# Editing a minibinder against a bacterial CsbD family protein

The target was a CsbD family protein from bacteria.

Target sequence: MNAEILKGKWKEIKGEVKTKWGKLTDDDLTTVEGNEEKLLGLLQQRYGYARDKAEQDYKEFMDRYVKTDSTKR

Starting binder sequence: SRLPRRERQRLIRQTEQRRNYLVAQDNHYYRLLKRLAKQPRGSGGYQRKKRHWSRQEARYARQIRQASRYLQRLEAQ

The predicted pose of the binder on its target:
């Protein structure tokens, strides 16, 4: 579910990702290209997260994004 | 803190480098567990691999958290 949403709506989500995780560079975001595994790996690398923390924060972000995007429309 | 600035910066760099290594190891064992989960549970050595790789992933995850807490203390000074 989240992986498909991230892949399918990457152009829309990318700006929110950059805002949420300011340590991700523009080059990082280009590398991700909506790939969930690449995003999680970069979160671990840039923020020093264990995998479970990265997955938890990502899930919370995606849950909020879906809720906020629906509300705006 | 009572550490000289130059020594503190060296410890930060050292700890960041060690944390990068730990993250790579955690990710490696996480990916091994993901591949294993796609195999039938009756596959040869499935339970032994799951136990071993889970133990390793948890060990590296703990060390990442320790390194991150230490960095937070060093950077707060």
């Amino acid at each position: 579910m989240n992986a498909e949403i991230l892949k399918g709506k990457w152009k829309e989500i990318k700006g929110e990702v950059k805002t949420k995780w300011g340590k991700l560079t523009d080059d990082d975001l280009t590398t991700v290209e909506g790939n969930e595994e690449k995003l999680l790996g970069l979160l671990q690398q840039r923020y020093g997260y264990a995998r479970d923390k990265a997955e938890q924060d990502y899930k919370e972000f995606m849950d909020r994004y879906v809720k906020t995007d629906s509300t705006k429309r | 803190s009572r550490l000289p600035r130059r020594e503190r910066q060296r410890l930060i760099r050292q700890t960041e480098q060690r944390r990068n290594y730990l993250v790579a190891q955690d990710n490696h064992y996480y990916r091994l567990l993901k591949r294993l989960a796609k195999q039938p549970r009756g596959s040869g050595g499935y339970q032994r691999k799951k136990r071993h790789w889970s133990r390793q992933e948890a060990r590296y995850a703990r060390q990442i958290r320790q390194a991150s807490r230490y960095l937070q203390r060093l950077e707060a000074q």

All structures and binding outcomes described here were computed, not measured.

## Candidate 1: K49Q

In terms of predicted binding, K49Q was neither a clear gain nor a loss relative to the starting design, which remained the template, the best design so far and the basis for the next edit. At this position in the binder's second helix, neither lysine nor glutamine made steady contact with the target, which probably explains the indifference.

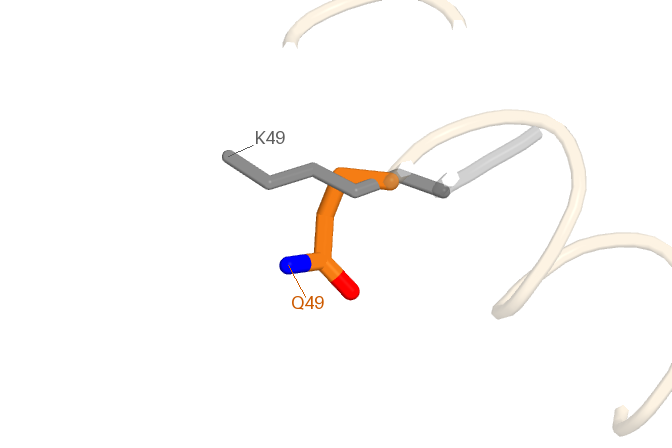
K49Q is shown with the old side chain in gray and the new in orange; target residues, blue in close-ups, are too distant to appear here. Throughout, dashed lines are the polar contacts of just the one model drawn; the text goes by what most predictions agree on, which may be fewer bonds.

## Candidate 2: K34I

The K34I variant, modelled with the target, was seemingly a weaker binder and was dropped. K34, in the binder's first helix, had formed a salt bridge with target E37. Isoleucine has no charge to offer that partner, and the variant could not be placed reliably on the target.

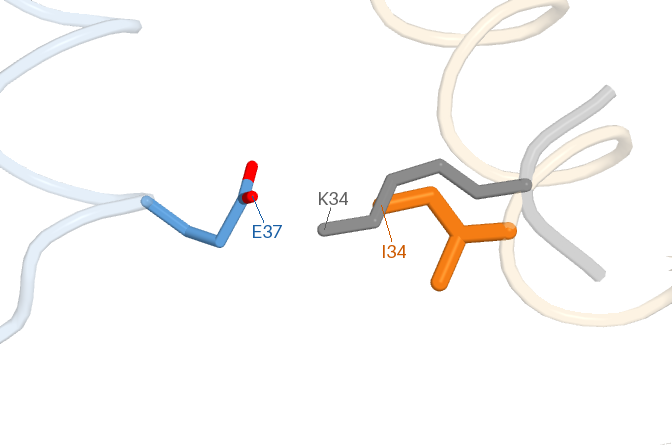
K34I is shown beside target E37.

## Candidate 3: A61Q

A61Q made for a far worse predicted binder than the template. The alanine, in helix 2, had only grazed target A50, yet glutamine left the complex without a dependable arrangement. A light contact need not mean spare room: a small side chain may be what lets the helix approach closely.

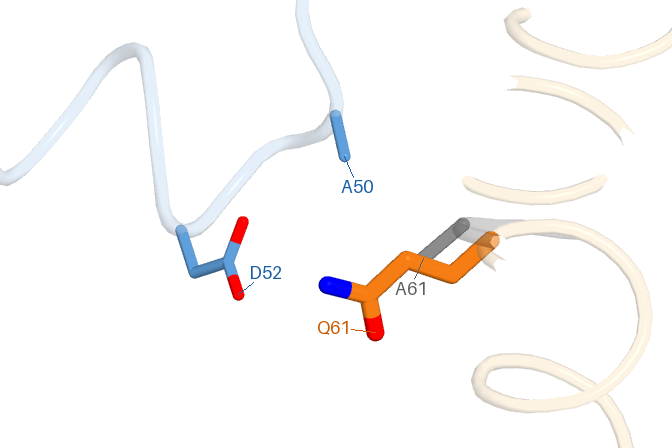
A61Q is laid onto the template's pose, with target A50 and D52.

## Candidate 4: Y30L

Following Y30L, the binder was predicted to bind much more weakly. The helix 1 tyrosine had rested against target R51 and E55 and hydrogen-bonded to E55. Leucine has neither the broad ring nor the hydroxyl, so it probably could not fill either role, although its modelled placement was too uncertain to show this.

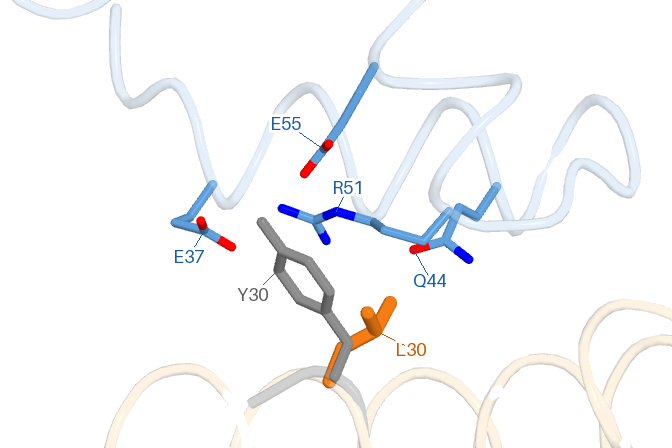
Y30L is superimposed on the template's pose, near target E37, Q44, R51 and E55.

## Candidate 5: D26L

With D26L, predicted binding was reduced. The aspartate, in helix 1, had made hydrogen bonds to target Q44 and to the backbone of target R51. Leucine is similarly branched, but its side chain cannot accept hydrogen bonds. No trustworthy binding geometry emerged, suggesting that these polar links helped to position the helix.

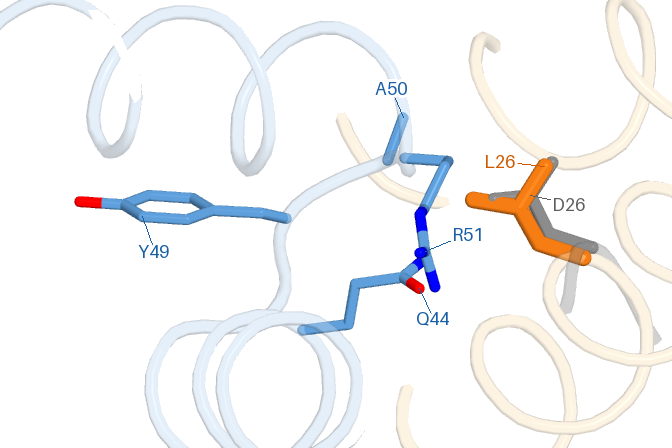
D26L is overlaid on the template's pose, among target Q44, Y49, A50 and R51.

## Candidate 6: I64S

I64S was a large step backward in predicted binding, so the starting design still served as the template. The helix 2 isoleucine had nestled against target Y49 and A50, whereas the serine variant found no convincing placement. Small, polar serine probably supplied too little nonpolar surface to cover this target loop.

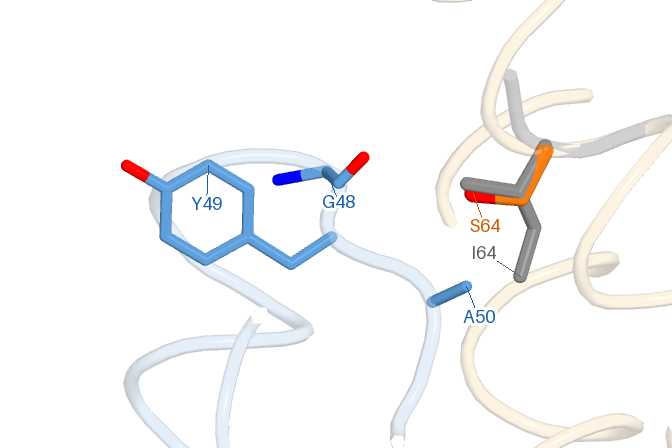
I64S is laid onto the template's pose, beside target G48, Y49 and A50.

## Candidate 7: E57Y

Modelled in complex, the E57Y variant appeared to be a stronger binder, and it became the template. The glutamate, in helix 2, had merely brushed target R51, despite their opposite charges. Tyrosine lay against R51 and hydrogen-bonded to the backbone of target D52. Its ring and hydroxyl seem to have turned a marginal position into a useful one.

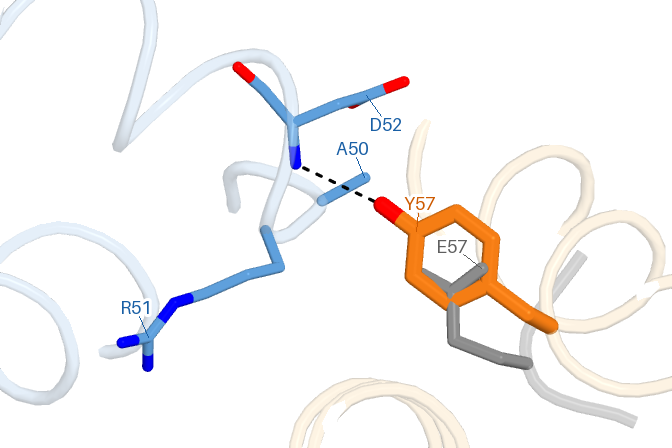
E57Y is shown with target A50, R51 and D52.

## Candidate 8: Y30I

Y30I made for a worse predicted binder than the new template. Isoleucine kept contact with target R51 but lost both the packing and the hydrogen bond to target E55. Binder K34 also came near the like-charged R51. Together with Y30L, this suggested that hydrophobic bulk alone could not replace the tyrosine.

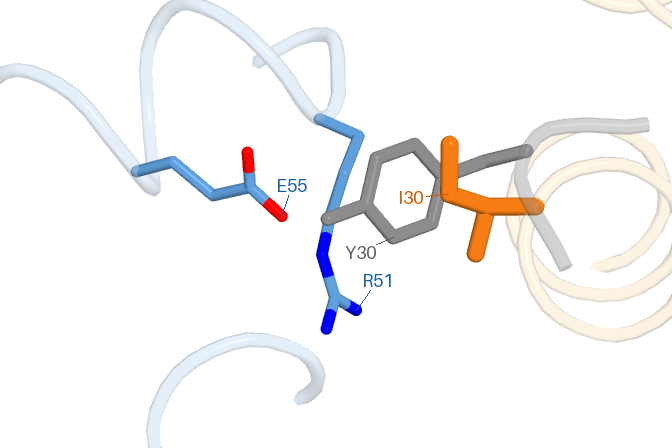
Y30I appears alongside target R51 and E55.

## Candidate 9: R19Y

After R19Y, the binder was expected to bind far more weakly, and the edit was discarded. In the starting design, this helix 1 arginine had leaned on target G48. The tyrosine variant had no reliable pose to inspect; its rigid ring may have fitted poorly where a flexible chain could adjust.

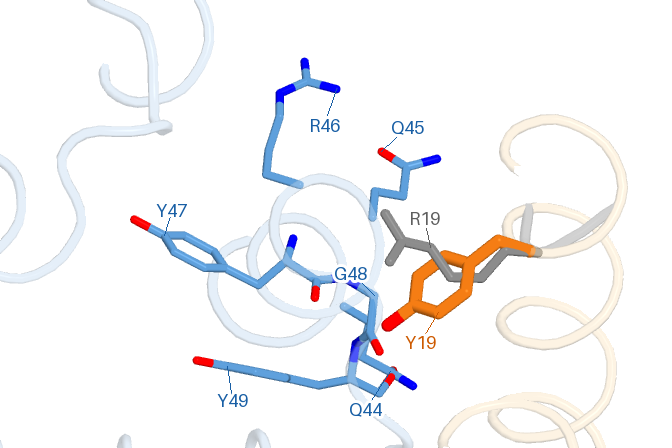
R19Y is superimposed on the template's pose, with target Q44 through Y49.

## Candidate 10: I64V

Following I64V, computed binding was reduced, and isoleucine stayed. In this template it touched target G48, Y49 and A50, while valine, one carbon smaller, reached only Y49 and A50. A salt bridge appeared between binder R65 and target D52, but apparently did not offset the thinner packing.

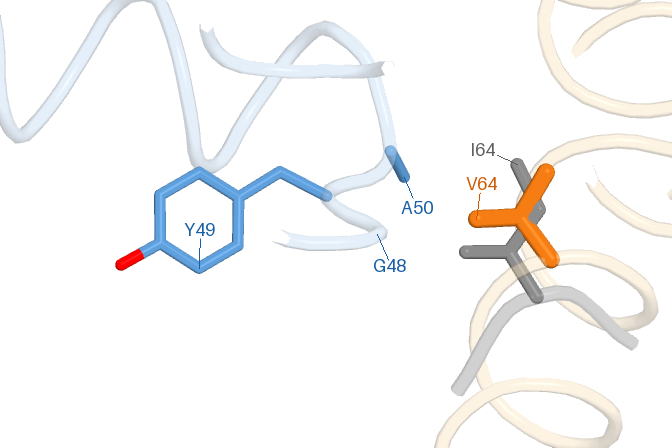
I64V is shown against target G48, Y49 and A50.

## Candidate 11: S68T

In terms of predicted binding, S68T was an improvement, and the template became E57Y/S68T. Both serine and threonine hydrogen-bonded from helix 2 to the backbone of target G48. The new contacts arose elsewhere, as binder Y57 gained packing and a further hydrogen bond with target D52. Threonine's extra methyl group may have adjusted how the helix sat while its hydroxyl preserved the existing bond.

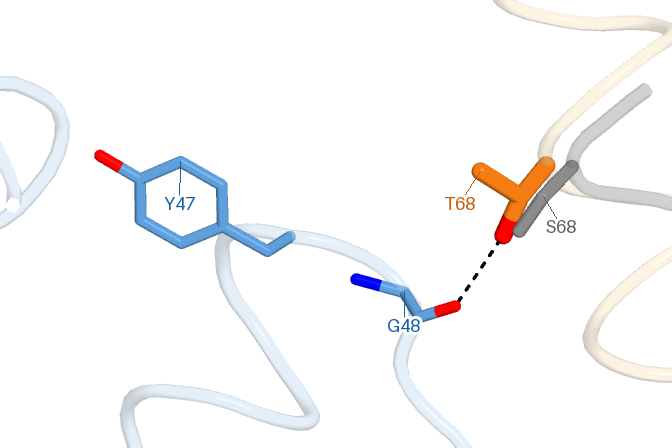
S68T is drawn with target Y47 and G48.

## Candidate 12: Y57R

The modelled Y57R variant was seemingly a far weaker binder. Arginine formed a salt bridge with target D52, replacing tyrosine's packing and its hydrogen bonds to that residue's backbone and side chain. Binder D26 also lost its bond to target Q44 and its contact with target A50, and binder N27 lost its bond to target R51. The charge pair appears to have been a poor trade for this wider network.

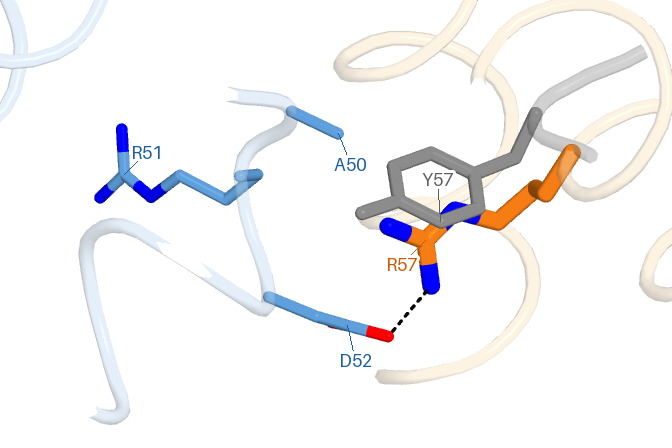
Y57R is shown near target A50, R51 and D52.

## Candidate 13: Y57T

Y57T made for a worse predicted binder, so tyrosine was retained. Threonine held no steady contact with the target, and binder D26 again lost touch with target A50. The short side chain probably could not span the gap to target D52 that tyrosine had bridged.

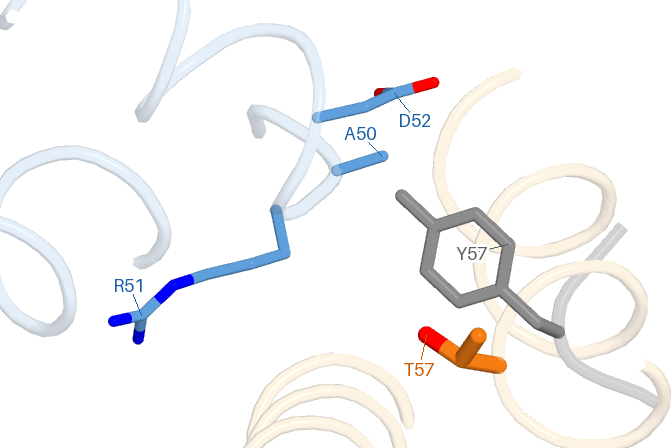
Y57T appears with target A50, R51 and D52.

## Candidate 14: I64V on the E57Y/S68T template

Following I64V in this background, the binder was predicted to bind about as strongly as before, and the template was unchanged. Valine touched only target Y49, giving up target G48 and A50. The contacts do not explain why an earlier setback was now tolerated. The two templates differed only by S68T, so the cost of an edit can evidently depend on its neighbours.

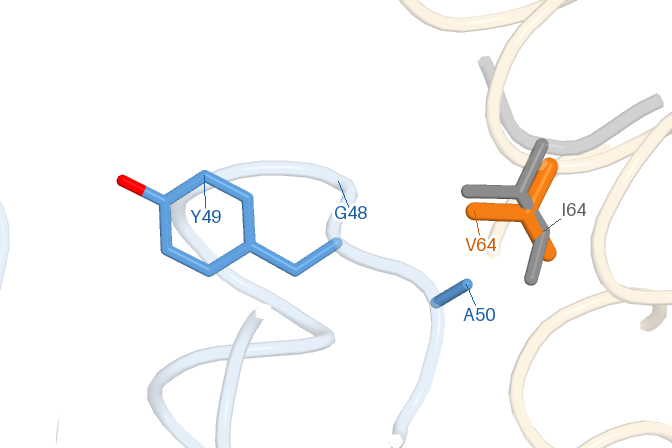
I64V is drawn beside target G48, Y49 and A50.

## Candidate 15: R31N

With R31N, predicted binding was essentially unaltered, and the edit was not kept. The helix 1 arginine had formed a salt bridge with target E37 while sitting close to the positive target R51. Asparagine engaged neither. Removing an attraction and a repulsion together may have left little net change.

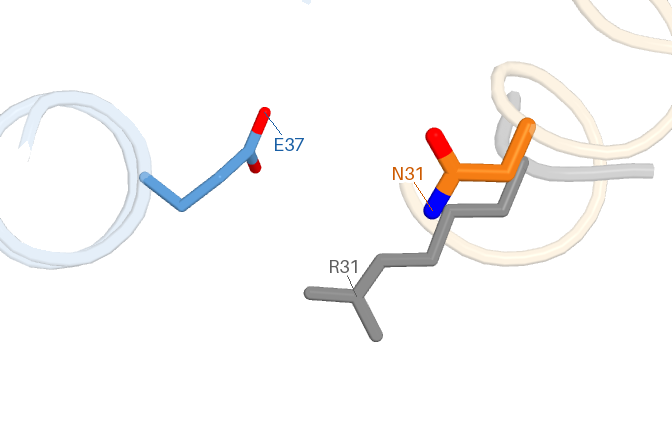
R31N is shown with target E37.

## Candidate 16: R19L

R19L was a large improvement in predicted binding and joined E57Y and S68T in the template. Arginine had hydrogen-bonded to the backbone of target Q45 and touched target G48; leucine instead settled against Q45. Along helix 1, binder E16 gained a salt bridge with target R46, and binder N20 a hydrogen bond to Q45. Binder N27 exchanged its hydrogen bond to target R51 for packing, while binder D26 and I64 lost contact with target A50 and Y49, respectively.

Leucine, more compact than either arginine or the tyrosine tried earlier, may have let this stretch of helix seat better, bringing its neighbours within reach of partners.

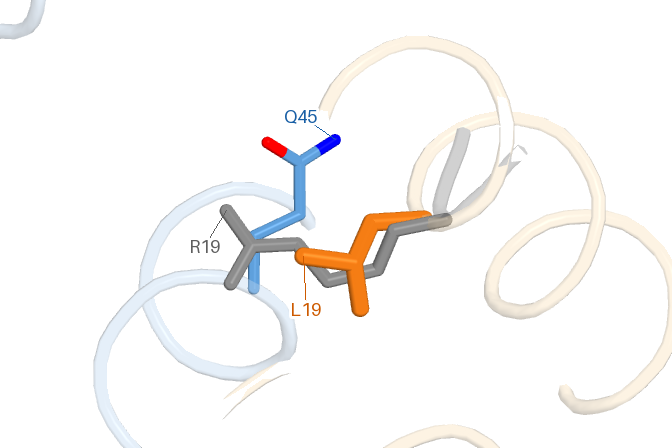
R19L is shown beside target Q45, with the old binder laid onto the new pose.

## Candidate 17: N27E

The N27E variant, modelled with the target, looked a far weaker binder and was set aside. The helix 1 asparagine had hydrogen-bonded to target Q44 and rested on target R51. Glutamate kept that packing and added a salt bridge with R51, but gave up the Q44 bond and put negative charge near target E37. Binder Y30 also lost its hydrogen bond to target E55. Repulsion and lost bonds plausibly outweighed the new attraction.

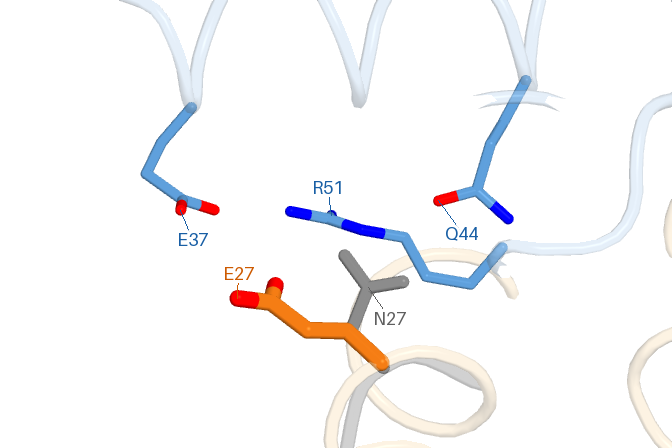
N27E is drawn among target E37, Q44 and R51.

## Candidate 18: Q72E

Q72E left the binder about unchanged in predicted strength, and glutamine stayed. From helix 2, it had hydrogen-bonded to the backbone of target R46, whereas glutamate formed a salt bridge with target K23. The two polar contacts seem to have been of similar worth.

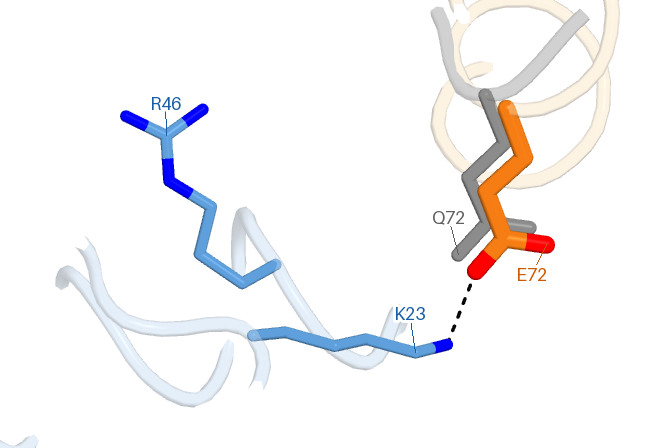
Q72E appears with target K23 and R46.

## Candidate 19: V23Y

Following V23Y, the binder was predicted to bind much more weakly, and the template kept valine. That helix 1 residue had sat against target Q44. Tyrosine touched target Q44 and Q45 and bonded to the Q44 backbone, and binder D26 regained contact with target A50. However, binder E16 lost its salt bridge to target R46, and binder L19 and N20 lost their hold on Q45. The bulky ring probably made its own contacts by displacing those that had arrived with R19L.

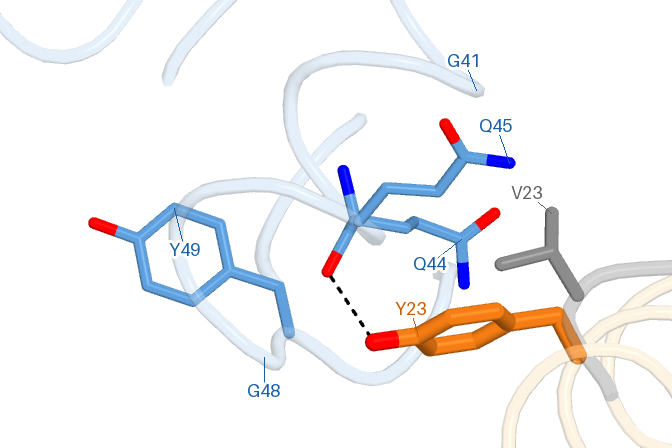
V23Y is shown with target G41, Q44, Q45, G48 and Y49.

## The final design

The best design overall was R19L/E57Y/S68T. It was predicted to bind far better than the starting design, and its interface was modelled with confidence.

Final binder sequence: SRLPRRERQRLIRQTEQRLNYLVAQDNHYYRLLKRLAKQPRGSGGYQRKKRHWSRQYARYARQIRQATRYLQRLEAQ

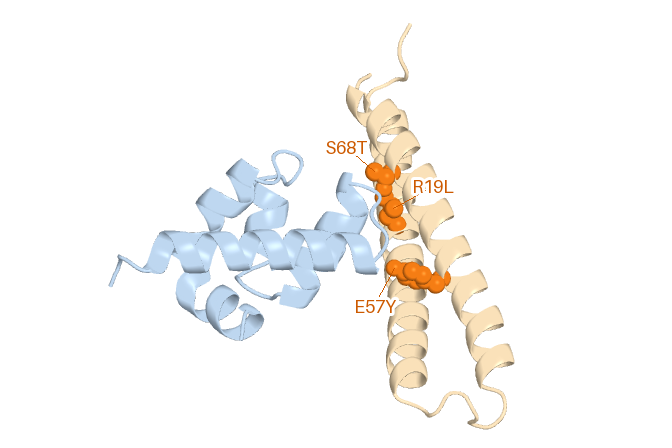
The whole final complex is shown with the target in pale blue, the binder in pale orange and the R19L/E57Y/S68T side chains as orange spheres.

## What this target wants from a binder

The predictions favored two helices gripping the target from Q44 to E55. On binder helix 1, they preferred modest aliphatic side chains at L19 and V23, against target Q45 and Q44, with binder E16 and N20 supplying polar contacts nearby. Further along, they favored D26 and neutral N27 for engaging target Q44 and R51, and the ring and hydroxyl of binder Y30 for reaching target E55.

On binder helix 2, they favored tyrosine at 57 against target D52, a small alanine at 61 facing target A50, a branched hydrophobic residue at 64, with isoleucine the safer choice, and threonine at 68. In the final model, that threonine bonded to the backbone of target Q45 and lay against target Y47 and G48. Binder positions 31, 49 and 72 tolerated the edits tried.

The predictions argued against tyrosine at binder positions 19 and 23, glutamine at 61, serine at 64, threonine at 57, and aliphatic replacements at 26, 30 or 34. They also disfavored salt bridges gained at the expense of existing hydrogen bonds, as with glutamate at 27 and arginine at 57.